Editing a minibinder against pyridoxal kinase

The target, pyridoxal kinase from Lactobacillales: MSEQVLVINDLPGVAKVAGMSNLPILEAAQFEVALLPTLLLSTHTLGYPGIVKHYLNESFDDILAHWKDLNVQFRATLTGYFADSKQIVTVIDYLESLDYDMPVIIDPIMADFGKLYAGFSEDFPEKFRKLVKYADIIVPNLTEACLITDYPYSDDLGPEDYPKIAQKLCDLGAKTVVLTSVFQHEGKREEETGYYVYSENTEPFYHMHEKEDVWFKGVGDISVSFITAYYLLGHSVKDAVIKSSDYIEKSLRHSTTVDRDPNLGIYFEPIIPEFSNDIDEIRKQQ

The starting binder, 64 residues long: GMSVEQLLAFAEKQRNLALELTRMLREEPGQMSEVEKAEATEATEQHQREIAHALKKAEKKLAQ

Structure prediction before any mutation:
């Protein structure tokens, strides 16, 4: 069986975000990453002036087609940032063409704070809906979940809304939904944040913690990378979310301790020895 | 937990990033596509949110 995990994400040269976060975490878990860049960047898009971008255009399609022609079989697929909606269609066609099953983990990067990111066309949510049916795990924030499901977004979304939004994602075909940046208790809207985990016909699960003192770029990218690693090793999505949250908290502590530039992304590398040791222990029991 | 000094230092780093993006939007707009201008504006807004969050946290710690 292949230990190769297909990672479809943008690749900034500087900063620990996107593919530069996915790759080191998954390989520290002893998966081999097959990286399909959606966009090559000098840095990530949200913090540096004068960014240089290189669009793959037809090469994106050609690389994936070549791997299929070689009969490369992947252990799993993790998707993140798509540079345009055509790439979404290419990945849907690829997944449809497979004669084998594999886990698909989707980080549906497109929006935050009630609006689509700059540069995304209005058809992004529509195209993305067709990809959702392949998701064993989808990990949206509330804005993304609302855009994908046509659920009305407002700043007042809360625990009454999460079951409805998550069920709509399951209706589109997702097996497990992980809503991010939620709160559980109305009086704690400004003080807590966390995850709402739901699979159809199960009890939902909240994993909550205090809101972070600060934000670093790339927290979502490392979160989904840790979730993917533990899920592929046989953990439930619930347990993978708990593990991921713990490593994020440790990574944030290290980043604040060393006064990390938040625009370079969360400094997760100091926790890799602990993570790798936990992975080794899990693999020894298999 | 971050100290008040750490939160203020974080806010200052975010402010410097926002100021550099704002400078580029004012001084070099003819070298930027409409998408690049929109991205720089979006990044500036994100830095401003992070500043506001860090300052609110610092104010809360001072009130204790």
């Amino acid at each position: 069986m292949s230990e190769q995990v297909l990672v479809i994400n943008d690749l900034p040269g500087v900063a620990k975000v996107a593919g530069m976060s996915n790759l080191p975490i998954l390989e520290a878990a002893q998966f081999e990453v097959a990286l399909l860049p959606t966009l090559l960047l000098s840095t990530h898009t949200l913090g540096y002036p004068g960014i240089v971008k290189h669009y793959l255009n037809e090469s994106f399609d050609d690389i994936l087609a070549h791997w299929k022609d070689l009969n490369v079989q992947f252990r799993a697929t993790l998707t993140g940032y798509f540079a345009d909606s055509k790439q979404i269609v290419t990945v849907i066609d690829y997944l449809e063409s497979l004669d084998y099953d594999m886990p698909v983990i989707i980080d549906p990067i497109m929006a935050d704070f009630g609006k689509l990111y700059a540069g995304f066309s209005e058809d992004f949510p529509e195209k993305f809906r067709k990809l959702v049916k392949y998701a064993d795990i989808i990990v949206p924030n509330l804005t993304e979940a609302c855009l994908i499901t046509d659920y009305p977004y407002s700043d007042d979304l809360g625990p009454e809304d999460y079951p409805k939004i998550a069920q709509k994602l399951c209706d589109l075909g997702a097996k497990t939904v992980v809503l991010t940046s939620v709160f559980q208790h109305e009086g704690k809207r400004e003080e807590e944040t966390g995850y709402y985990v739901y699979s159809e016909n199960t009890e939902p699960f909240y994993h909550m913690h205090e809101k972070e003192d600060v934000w670093f770029k790339g927290v979502g990218d490392i979160s989904v990378s840790f979730i993917t690693a533990y899920y592929l090793l046989g953990h439930s999505v619930k347990d993978a979310v708990i593990k991921s949250s713990d490593y994020i908290e440790k990574s944030l502590r290290h980043s604040t301790t060393v006064d990390r530039d938040p625009n370079l992304g969360i400094y997760f590398e100091p926790i890799i020895p602990e993570f790798s040791n936990d992975i080794d222990e899990i693999r020894k029991q298999q | 937990g971050m100290s008040v000094e750490q939160l203020l230092a974080f806010a200052e780093k975010q402010r410097n990033l926002a100021l550099e993006l704002t400078r580029m939007l004012r001084e070099e707009p003819g070298q930027m596509s409409e998408v690049e201008k929109a991205e720089a504006t979006e990044a500036t807004e994100q830095h401003q949110r992070e500043i506001a969050h860090a300052l609110k946290k610092a104010e809360k710690k001072l009130a204790q």

The site consists mostly of loops. Binder helix 1 runs past target Pro49, Val214 and Pro262, while helix 2 faces target Leu46, the stretch from Phe113 to Gly119, and Trp215. Charged target residues, including Lys53, Lys115 and Asp213, offer salt bridges. The binding effects described here are model predictions, as are the structures, and experiments might show something different. Each round edits the best design so far and is judged against it.

Problem 1. What happens with tryptophan in place of Ala43 and valine in place of Arg49, both in helix 2?

Solution. The pair is predicted to be deleterious and is dropped. Originally, Ala43 rests against target Leu46, and Arg49 against target Phe113. The variant cannot be placed reliably. Tryptophan may be too bulky, or valine too short.

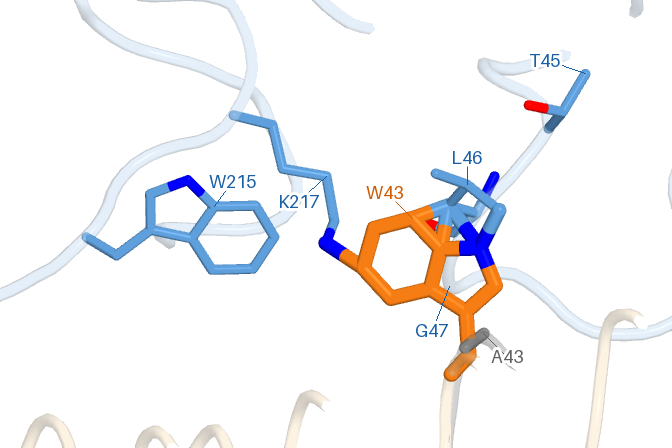
Tryptophan in place of Ala43 near target Leu46 and Trp215, with the old side chain gray, the new one orange and target residues blue. The close-ups each come from a single predicted structure, whose polar contacts are dashed; a bond that most other predictions lack is treated as absent in the text.

Problem 2. What about leucine in place of Met2, glutamate in place of Leu7 and lysine in place of Glu39?

Solution. The modelled interface deteriorates, and the starting design stays. Met2, in the opening loop, lies against target Asp213, Val214 and Thr256, and Glu39 pairs with target Lys53. The new pose is uncertain, but repulsion is plausible: Lys39 could face target Lys53, and Glu7 target Asp213.

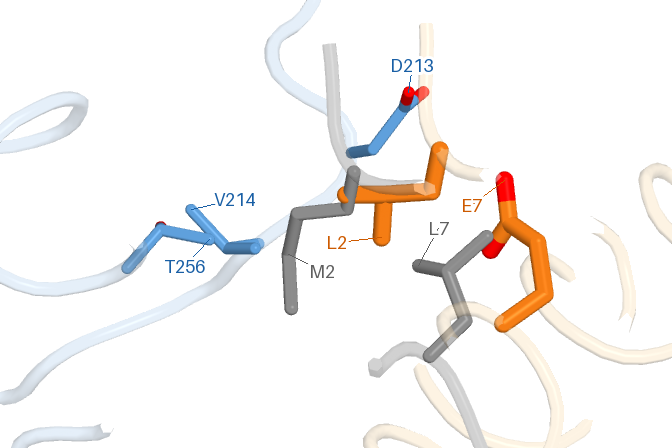
Leucine in place of Met2 and glutamate in place of Leu7, near target Asp213, Val214 and Thr256.

Problem 3. How does the binder fare with isoleucine in place of Met24 and valine in place of Gln46?

Solution. The edits are predicted to be neutral and are not kept. Isoleucine preserves methionine's nonpolar contact with target Pro49. Gln46 only grazes target Phe113 and Lys217, and valine likewise only brushes target Leu46 and Lys217.

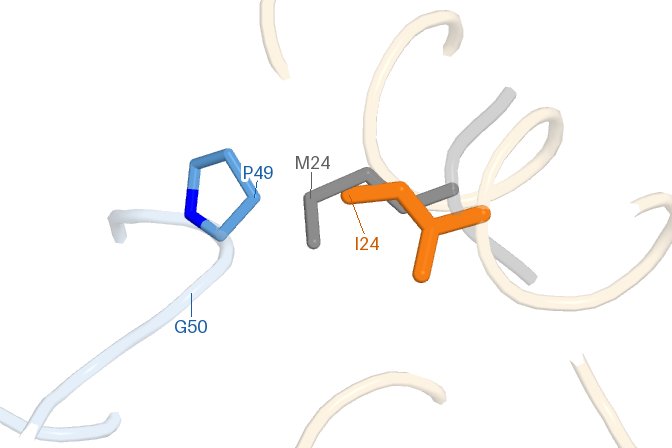
Isoleucine in place of Met24, near target Pro49 and Gly50.

Problem 4. What follows from leucine in place of Gln6, aspartate in place of Glu20 and lysine in place of Glu42?

Solution. This set is predicted to be deleterious and is discarded. Gln6 skims target Thr256, and Glu20 touches target Pro49. Glu42 lies against target Leu46, Tyr117 and Ala118, hydrogen-bonding to the Ala118 backbone. Lysine cannot accept such a bond, a possible cause, though no dependable pose emerges.

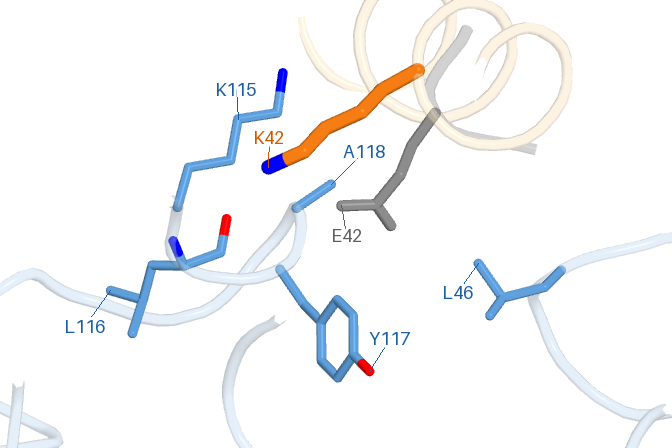
Lysine in place of Glu42, laid onto the earlier design's pose near target Tyr117 and Ala118.

Problem 5. What is the effect of proline in place of Glu5 and glutamine in place of Ala43?

Solution. The modelled interface deteriorates, so neither is kept. The binder's placement becomes unclear. Glu5 has no stable target contact, but proline could disturb helix 1. Alternatively, as in round 1, a larger residue at binder position 43 may crowd target Leu46.

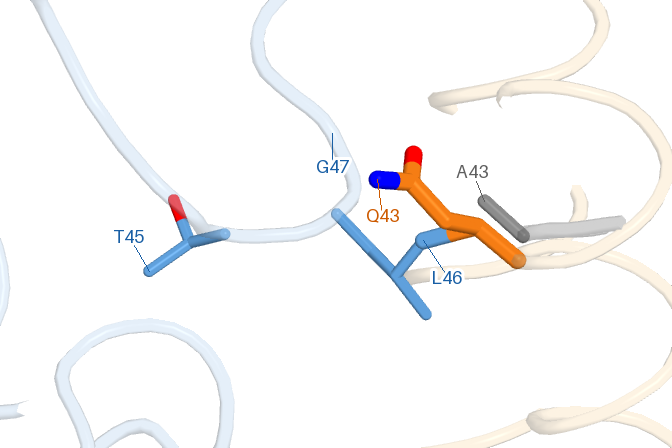
Glutamine in place of Ala43, near target Thr45, Leu46 and Gly47.

Problem 6. What does phenylalanine in place of Gln46 do?

Solution. It is predicted to be beneficial and is carried forward. Where glutamine hardly reaches, the ring settles against target Phe113, Trp215 and Lys217, probably covering nonpolar surface that valine is too short for. Elsewhere, binder Lys13 switches its salt bridge from target Asp259 to Asp261, and binder Gln14 gains a hydrogen bond to target Asn263.

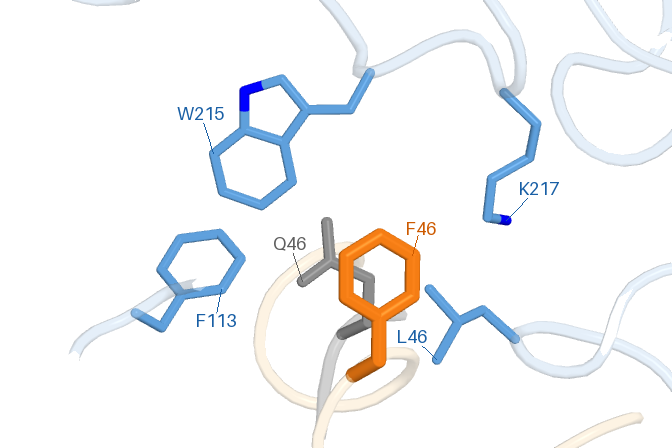
Phenylalanine in place of Gln46, near target Phe113, Trp215 and Lys217.

Problem 7. What comes of leucine in place of Met24, leucine in place of Ala38 and phenylalanine in place of Glu39?

Solution. The modelled interface deteriorates sharply, and the set is dropped. No reliable pose remains. Phenylalanine cannot reproduce the salt bridge from Glu39 to target Lys53, and Leu38 might crowd target Ala118. Leu24 seems a milder change beside target Pro49, but the effects are not separated.

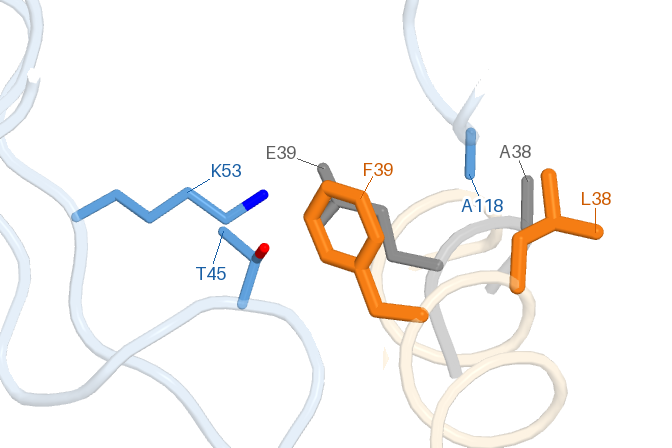
Phenylalanine in place of Glu39 and leucine in place of Ala38, near target Lys53 and Ala118.

Problem 8. What happens with lysine in place of Ala40, isoleucine in place of Thr44 and tyrosine in place of His53, all in helix 2?

Solution. The modelled interface improves, and all three are kept. Binder positions 40 and 44 have no lasting target contact before or after. His53 hydrogen-bonds to the backbone of target Asp213 and touches Trp215; tyrosine bonds to the backbone of target Glu212 and lies along Asp213, Val214 and Trp215. Its larger ring may explain the gain, though the other edits could contribute.

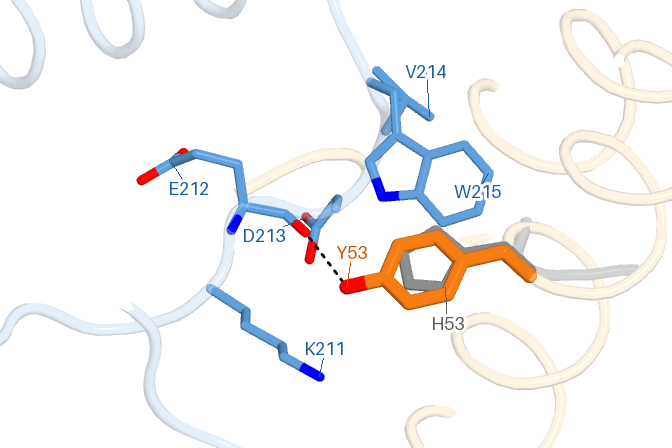
Tyrosine in place of His53, near target Glu212, Asp213, Val214 and Trp215.

Problem 9. What about tyrosine in place of Glu20, tyrosine in place of Phe46 and asparagine in place of Lys56?

Solution. Together they are predicted to be strongly deleterious and are discarded. Tyr20 still touches target Pro49. Tyr46 retains target Lys217 but loses Leu46, Phe113 and Trp215, perhaps because its hydroxyl fits that nonpolar patch poorly. Asn56 gives up a salt bridge to target Glu190.

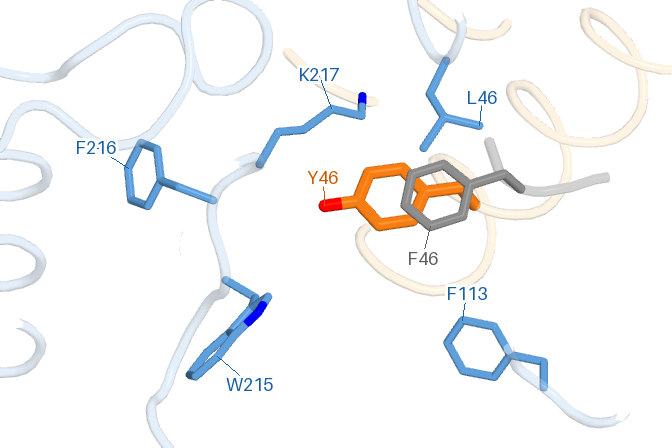
Tyrosine in place of Phe46, near target Phe113, Trp215 and Lys217.

Problem 10. How does the design respond to lysine in place of Leu7 and leucine in place of Glu42?

Solution. The modelled interface deteriorates greatly, and neither edit stays. Lys7 adds a salt bridge to target Asp213, but Leu42 loses target Tyr117 and the hydrogen bond to Ala118. Binder Glu50 and Lys61 also lose their salt bridges, so the losses appear to outweigh the new charge pair.

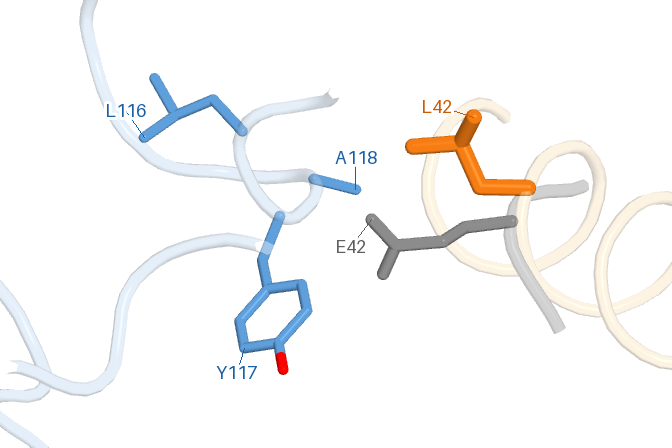
Leucine in place of Glu42, near target Tyr117 and Ala118.

Problem 11. What does leucine in place of Gln14, in helix 1, do?

Solution. It is predicted to be deleterious and is dropped. Gln14 only grazes target Asn263 at this stage. Leucine reaches target Pro262, but the salt bridge from binder Lys13 to target Asp261 disappears, which may cost more than the packing returns.

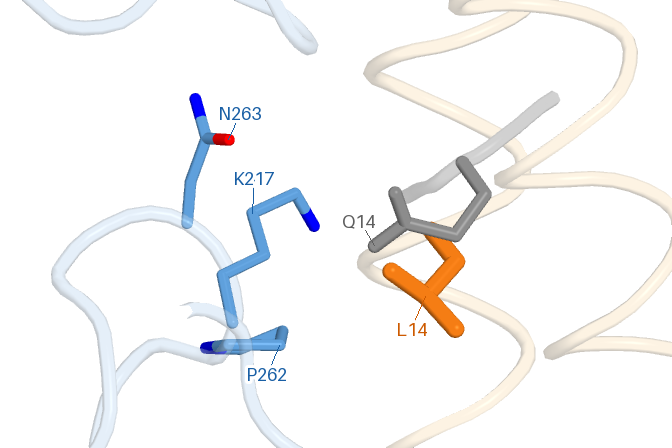
Leucine in place of Gln14, near target Pro262 and Asn263.

Problem 12. What follows from asparagine in place of Met2, arginine in place of Phe46 and histidine in place of Tyr53?

Solution. The set is predicted to be highly deleterious and is rejected. The three old residues together cover target Asp213, Val214 and Trp215, and the variant has no trustworthy pose. More polar replacements probably suit this surface less well, and Arg46 may also repel target Lys217.

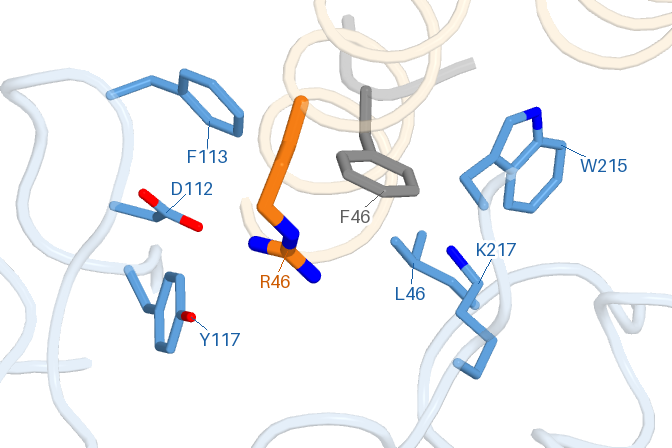
Arginine in place of Phe46, near target Phe113, Trp215 and Lys217.

Problem 13. What comes of glutamate in place of Gln14, methionine in place of Phe46 and alanine in place of His47?

Solution. The combination is predicted to be neutral, and the best design so far stands. Met46 keeps target Leu46, Phe113 and Trp215, suggesting that a long nonpolar chain can stand in for the ring. Glu14 hydrogen-bonds to target Asn263, while Ala47 loses histidine's bond to the backbone of target Leu46. Gains and losses may cancel.

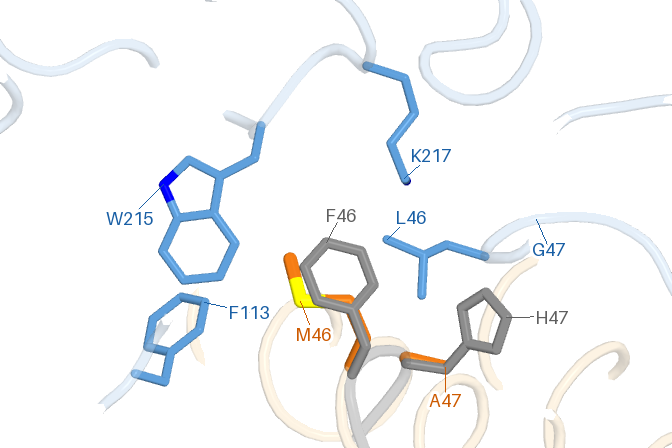
Methionine in place of Phe46 and alanine in place of His47, near target Leu46, Phe113 and Trp215.

Problem 14. What is the effect of glycine in place of Pro29 and leucine in place of His47?

Solution. The modelled interface improves, and both are carried forward. Leu47 trades the hydrogen bond to target Leu46 for packing against target Gly47, which binder Leu21 now touches too. Glycine leaves its backbone exposed, which may suit a nonpolar neighbor. Binder position 29 makes no stable contact either way, but could act through helix 1's shape.

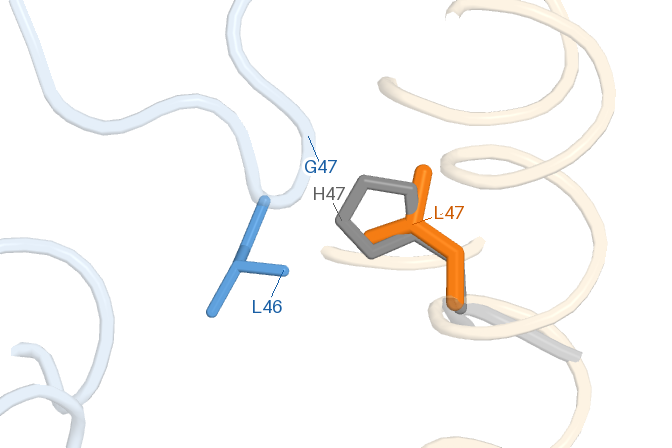
Leucine in place of His47, near target Leu46 and Gly47.

Problem 15. What does glutamate in place of Gln14 do by itself?

Solution. It is predicted to be strongly deleterious and is not kept. Gln14 now hydrogen-bonds to target Asn263, whereas glutamate holds no contact, and binder Leu21 loses target Gly47. Repulsion from target Asp261 is conceivable, but the same edit is tolerated in round 13, so its effect seems to depend on the surrounding residues.

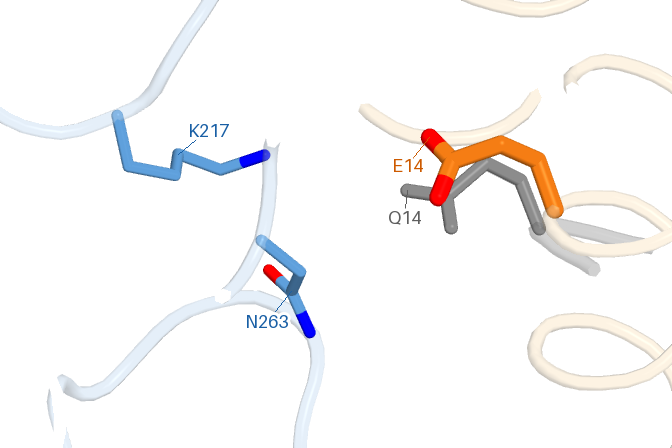
Glutamate in place of Gln14, near target Lys217 and Asn263.

The best design overall comes from round 14 and is predicted to be far better than the start. It carries Gly29, Lys40, Ile44, Phe46, Leu47 and Tyr53, and its interface is modelled with confidence.

Its sequence: GMSVEQLLAFAEKQRNLALELTRMLREEGGQMSEVEKAEKTEAIEFLQREIAYALKKAEKKLAQ

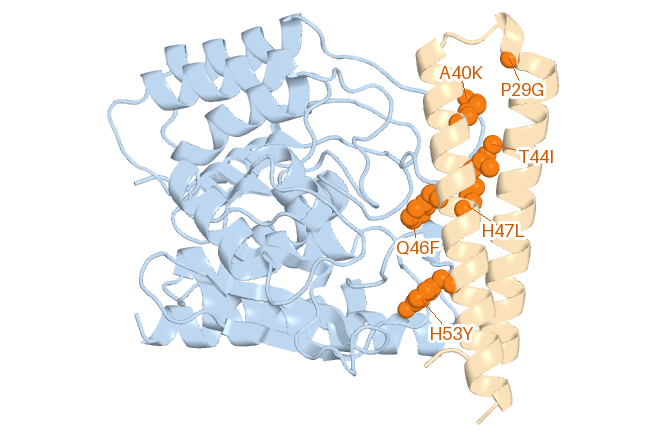
The whole final complex, with the target pale blue, the binder pale orange and side chains that differ from the start as orange spheres.

The predictions favor a large nonpolar side chain at binder position 46, against target Leu46, Phe113 and Trp215. Phenylalanine there is the only gain isolated by a single edit, and methionine appears tolerable. Tyrosine at binder position 53, along target Glu212 to Trp215, and leucine at 47, over target Gly47, are favored within combined edits. Binder Met2, Phe10, Leu21 and Met24 supply further nonpolar packing.

Around these, the predictions favor keeping polar partners: binder Gln14 with target Asn263 and, on less direct evidence, binder Glu42, Glu39, Lys13 and Lys56 with target Ala118, Lys53, Asp261 and Glu190, respectively. They disfavor leucine or glutamate as lone edits at binder position 14. Combined edits also caution against enlarging Ala43, replacing Met2, removing the acids at 39 and 42, or putting a hydroxyl or positive charge at 46.